Interviewer: How does a small protein grip a helix where greasy side chains lie among positive charges and small hydroxyl groups? That is the problem at this site on actin-depolymerizing factor 2.

The target sequence is: MAFMRSHSNASSGMGVAPDIRDTFLELQMKKAFRYVIFKIEEKQKQVVVEKTGATTESYDDFLASLPENDCRYALYDFDFVTGENVQKSKIFFIAWSPSTSRIRAKMLYSTSKDRIKQELDGFHYEIQATDPTEVDLEVLRERAH

The starting minibinder is: SQEEARAEIRRLFEQAAAEARSEAEFERFASRIWERFSGNPANFGDFLRFFDEYLAVWRRQNA

Co-folded model of the target and the binder:
Amino acid sequence: MAFMRSHSNASSGMGVAPDIRDTFLELQMKKAFRYVIFKIEEKQKQVVVEKTGATTESYDDFLASLPENDCRYALYDFDFVTGENVQKSKIFFIAWSPSTSRIRAKMLYSTSKDRIKQELDGFHYEIQATDPTEVDLEVLRERAH
Amino acid sequence: SQEEARAEIRRLFEQAAAEARSEAEFERFASRIWERFSGNPANFGDFLRFFDEYLAVWRRQNA
Repeated sequence: MAFMRSHSNASSGMGVAPDIRDTFLELQMKKAFRYVIFKIEEKQKQVVVEKTGATTESYDDFLASLPENDCRYALYDFDFVTGENVQKSKIFFIAWSPSTSRIRAKMLYSTSKDRIKQELDGFHYEIQATDPTEVDLEVLRERAH
Repeated sequence: SQEEARAEIRRLFEQAAAEARSEAEFERFASRIWERFSGNPANFGDFLRFFDEYLAVWRRQNA
């Protein structure tokens, strides 16, 4: 019984809310959001969508959504135009872990990161950031080319 | 080995629970343990488990 319960628990909703995958697909396939912020709900040990950003929001609006003293995960849809006037996007997964966060938050987000990344399969780049300079817009631009 | 790492992580948290004079000091000890062992993802589960276990011990002793 314990063996069977363990396998069932591992295959569904383990640390990730059901709507995470659909929210990613809306960003990726439908370009519905400029960014998504994810948060761990400590009581449920489950990653949830905290906020979605409209495509009209600026990068500064995105950065303002990241707390100074707590961790988050985020997706950012970086839009750009090539030298041939082709519109392109690169999806960044951002693990936001400021050095001023409580140590338990840093540990919890570190231990959950691979799990949420499984639900977000198809993003292009990952950034691990401990302060705003590591997620400056130029950092994303340089990574995307 | 992983078993040796687990034993050392537990020992350090046990020491932190015995020595910390406040929750903030316990967390500073925990931060040092994290810095030492978090380079290997195999340690992540042990960190969270021992952090919660020994913080509860500390709180019981300092209630």

Designer: All structures and binding effects here are computed, and none has been checked by experiment. The binder approaches with its second and third helices. Its S31, W34 and F51 gather around target I103, with both aromatic residues also reaching M107. Binder L48 meets target L108, and F44 lies against target S110 and T111. Binder E27 and D52 form salt bridges with target R102 and R104, respectively.

Interviewer: The first step changes the binder with F44Q and G45P. What happens?

Designer: It ranks far better and becomes the best design so far. Q44 hydrogen-bonds to target S110, where F44 only rested against the surface. P45 brushes target S11 and T111, whereas glycine had no lasting contact. An amide may suit this hydroxyl-rich patch, and proline may steady the start of helix 3, but their contributions can't be separated.

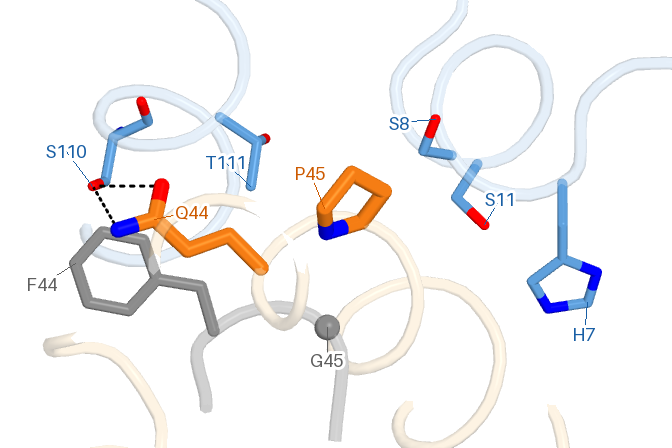
F44Q and G45P near target H7, S8, S11, S110 and T111, with old side chains in gray, new ones in orange and target residues in blue. Each close-up shows one of several predicted models, with close polar atoms joined by dashes; the description keeps to bonds found in a majority of the models.

Interviewer: With those carried forward, what does A42E do?

Designer: The design ranks about the same, so the change isn't kept. Neither alanine nor glutamate at this helix 3 position holds a contact with the target, although the binder's placement shifts.

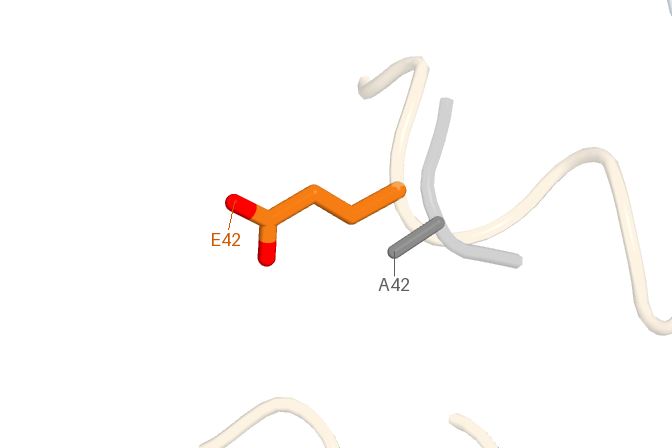
A42E, with no target residue close enough to draw.

Interviewer: And A42E together with W58F?

Designer: The ranking is again essentially level, and neither is kept. Both helix 3 positions lack steady target contacts before and after, which may be why the added charge and smaller ring matter little.

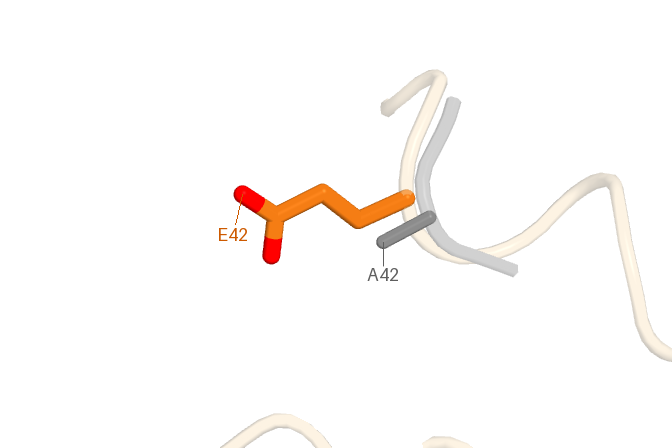
The A42E change from this pair, with no target residue within drawing range.

Interviewer: What about E27D and S31F, on helix 2?

Designer: That pair is predicted to bind far worse. Both positions still touch target I103, but the shorter D27 loses the salt bridge to target R102. Binder F51 also loses target I103, and L48 loses target L108. Aspartate may lack the reach, while a bulky ring at 31 may crowd the interface; either could be responsible.

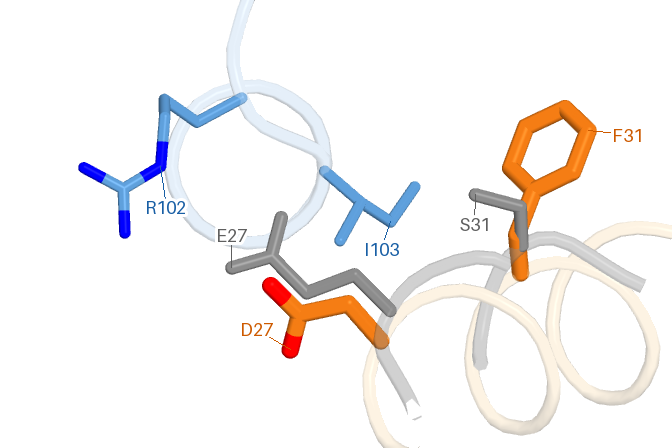
E27D and S31F beside target R102 and I103.

Interviewer: How do W34D and P45Y fare?

Designer: They rank worse. On helix 2, W34 spanned target I103, M107 and S110, while aspartate reaches only I103. Y45 rests against target S11, which proline only grazed. The binder shifts, bringing its Q44 onto target M107 and its F47 onto I103, but binder E27 loses I103 and F51 loses both I103 and M107. Replacing a broad ring with a charge over a greasy patch is a plausible cost, though tyrosine may contribute.

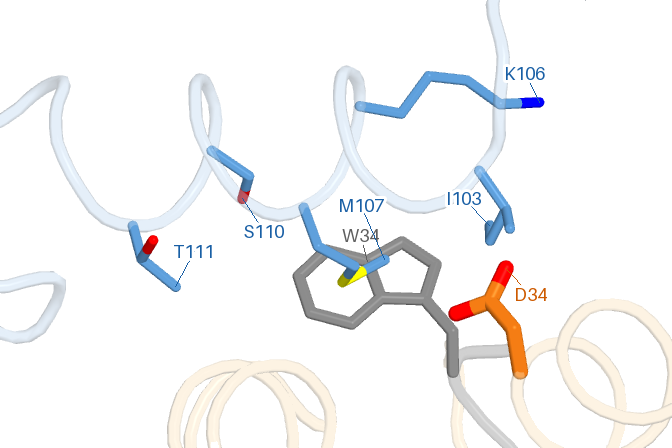
W34D facing target I103, K106, M107, S110 and T111.

Interviewer: What comes of L48K with F51A?

Designer: Predicted binding is far worse. In the best design so far, these helix 3 residues together cover target I103, R104, M107 and L108. The variant can't be placed reliably, so its contacts are unknown. Alanine removes nonpolar surface, and lysine would bring positive charge near target R104; both seem unfavorable.

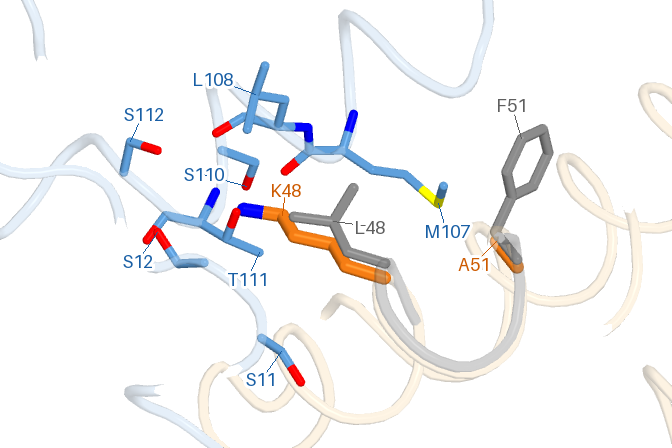
L48K and F51A laid onto the earlier design's pose, near target S11, S12, M107, L108, S110, T111 and S112.

Interviewer: Suppose the changes are D46W and L48N?

Designer: The result ranks far worse. Position 46 stays out of steady contact either way. N48 keeps target M107 and hydrogen-bonds to T111, but gives up leucine's contacts with target R104 and L108, and the binder moves. The new hydrogen bond may be poor compensation for that packing, although an indirect effect of W46 remains possible.

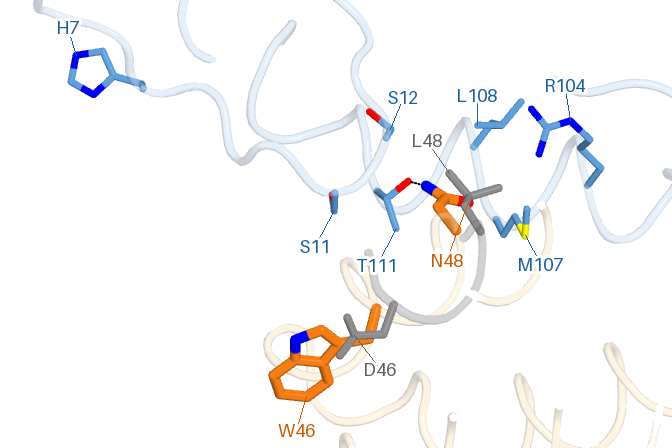
L48N and D46W with target H7, S11, S12, R104, M107, L108 and T111.

Interviewer: What does F47L do by itself?

Designer: It ranks far better, joining Q44 and P45 in the best design so far. On helix 3, F47 leaned on target M107, whereas leucine only skims it. The contacts don't explain the gain. Perhaps the smaller hydrophobic side chain lets its neighbors settle more comfortably.

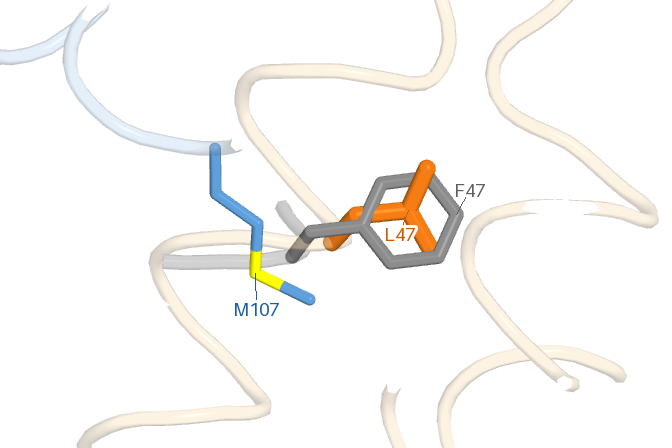
F47L next to target M107.

Interviewer: From that design, how do E27L and P45T compare?

Designer: They are predicted to bind worse. L27 can't form the salt bridge with target R102 and only grazes I103, which binder S31 loses as well. T45 trades proline's contact with target S11 for contact with A10, including a hydrogen bond to its backbone. The missing charge pair is a likely cause, but this step doesn't isolate it.

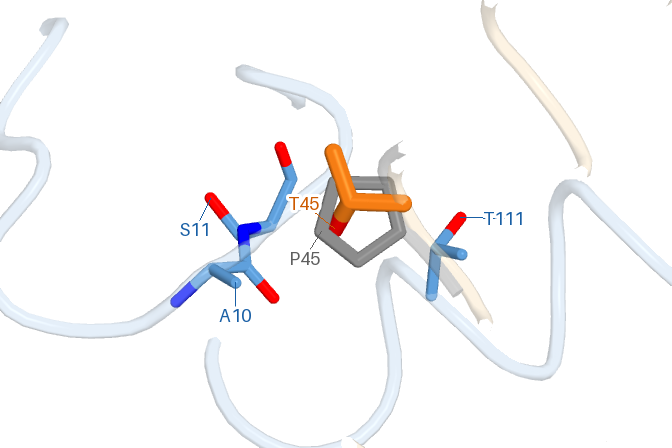
P45T near target A10, S11 and T111.

Interviewer: And E27V alone?

Designer: That ranks far worse. Glutamate paired with target R102 and lay against I103; with valine, no dependable arrangement of the complex emerges. Here the loss belongs to position 27. Together with the aspartate and leucine variants, it suggests that both negative charge and reach matter.

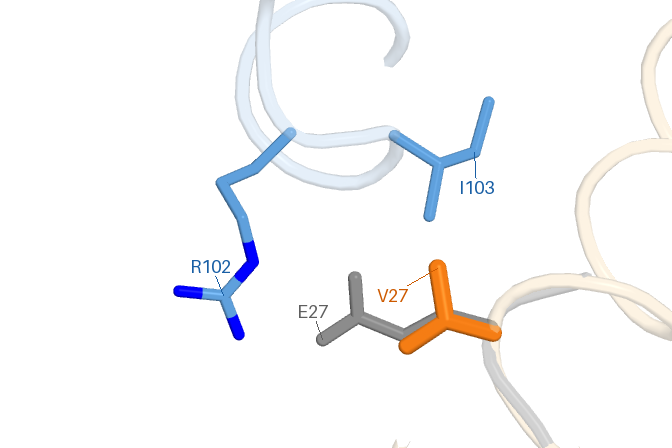
E27V superimposed on the earlier design's pose, beside target R102 and I103.

Interviewer: What happens with Q2E and Y54F?

Designer: Predicted binding hardly changes, and the best design so far stands. Position 2 on helix 1 and position 54 on helix 3 make no persistent target contact in either version.

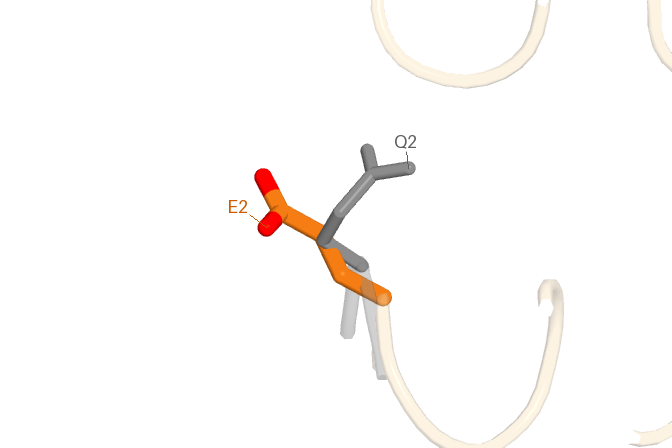
Q2E, with no target residue near enough to show.

Interviewer: How about S31N with F51V?

Designer: This step ranks far worse. N31 keeps target I103 and adds a hydrogen bond to K106. However, V51 retains only target M107, where phenylalanine also covered I103 and R104. New packing of binder A30 against I103 and binder D52 against R104 doesn't rescue it. Valine may be too small, consistent with the earlier alanine variant, though neither was tried alone.

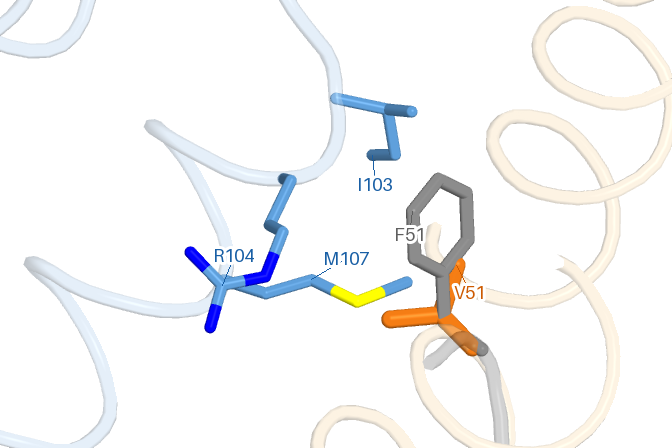
F51V opposite target I103, R104 and M107.

Interviewer: What do L47W and L48H give?

Designer: A design predicted to bind far worse. W47 presses against target M107 and T111, where leucine just skimmed M107. H48 keeps leucine's contacts with target S12, R104 and L108 but loses M107. Binder R49 gains a hydrogen bond to the target's S12 backbone, while Q44 loses its bond to target S110 and P45 leaves target S11. Extra bulk at 47, a more polar ring at 48, or both may disturb the fit.

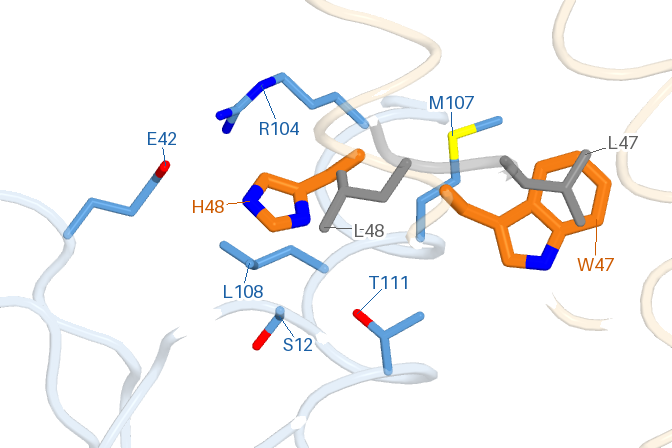
L48H and L47W among target residues S12, E42, R104, M107, L108 and T111.

Interviewer: Where do Q2R and P45V land?

Designer: About level with the best design so far, so neither is adopted. Position 2 still has no steady partner on the target. V45 touches target S11, as proline did, and adds A10 without evident benefit.

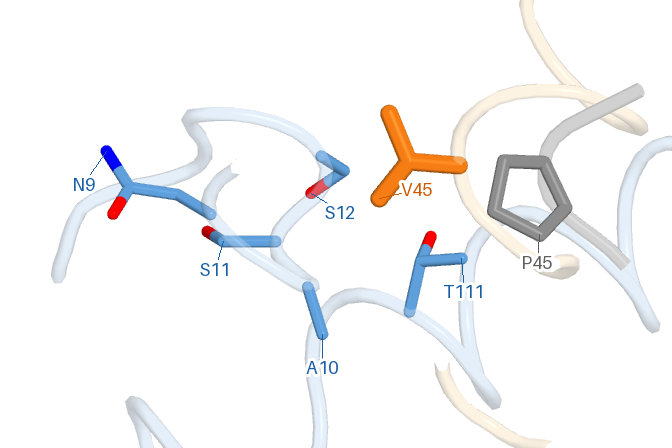
P45V alongside target N9, A10, S11, S12 and T111.

Interviewer: What is the effect of Q44V?

Designer: It ranks worse. Valine sits against target S110 and T111, but its side chain can't make glutamine's hydrogen bond to S110. Elsewhere, binder W34 gains target K106 and L48 gains target T111, while S31 loses target I103. Since the original phenylalanine also lacked that bond, a polar partner for S110 appears useful.

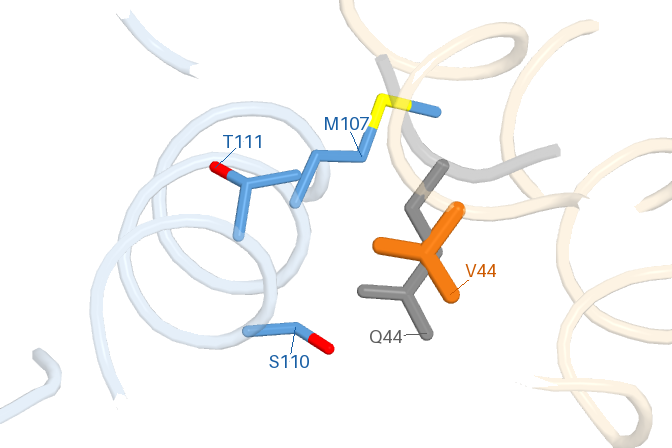
Q44V near target M107, S110 and T111.

Interviewer: And P45E?

Designer: It ranks much the same, and proline stays. Glutamate gives up the contact with target S11 and only brushes T111. Neither that loop contact nor proline's rigid ring seems essential in this design.

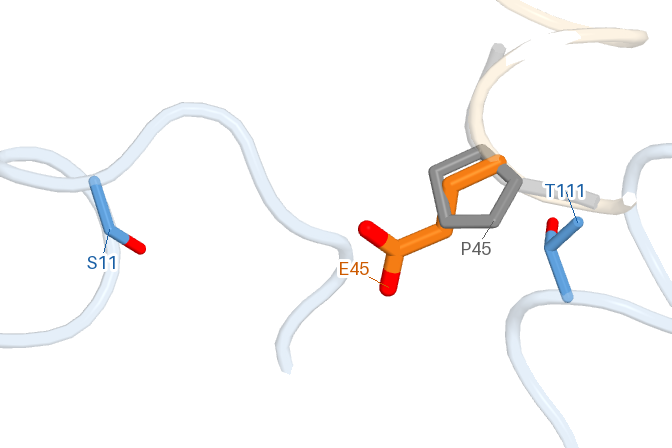
P45E beside target S11 and T111.

Interviewer: Which design comes out best overall?

Designer: The one carrying F44Q, G45P and F47L. It ranks far better than the start, and its interface is predicted with confidence.

Its sequence is: SQEEARAEIRRLFEQAAAEARSEAEFERFASRIWERFSGNPANQPDLLRFFDEYLAVWRRQNA

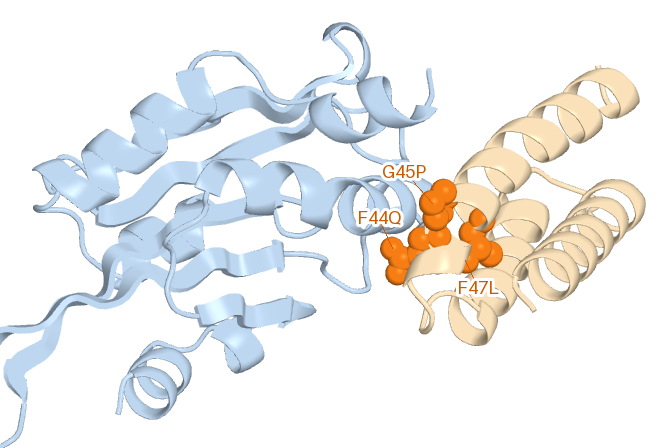
The whole final complex, with the target pale blue, the binder pale orange and the side chains changed by F44Q, G45P and F47L as orange spheres.

Interviewer: So what does this target want from a binder?

Designer: The predictions favor hydrophobic cover over target I103, M107 and L108, supplied by large aromatics at binder positions 34 and 51 and leucine at 48, with a small serine at 31 alongside. That evidence comes from paired changes, so each residue's share is uncertain. Single changes give firmer support for leucine over phenylalanine at 47, glutamate at 27 to reach target R102, and glutamine at 44 to hydrogen-bond with target S110. Binder D52 pairs with target R104, though it is never varied.

Binder position 45 accepts proline, valine or glutamate, and the changes tried at 2, 42, 54 and 58 make little difference. The predictions argue against shortening or neutralizing E27, shrinking the central aromatics, putting a large ring at 47 or making 48 polar. Above all, they favor adding hydrogen bonds only where the hydrophobic cover and the salt bridge to target R102 survive.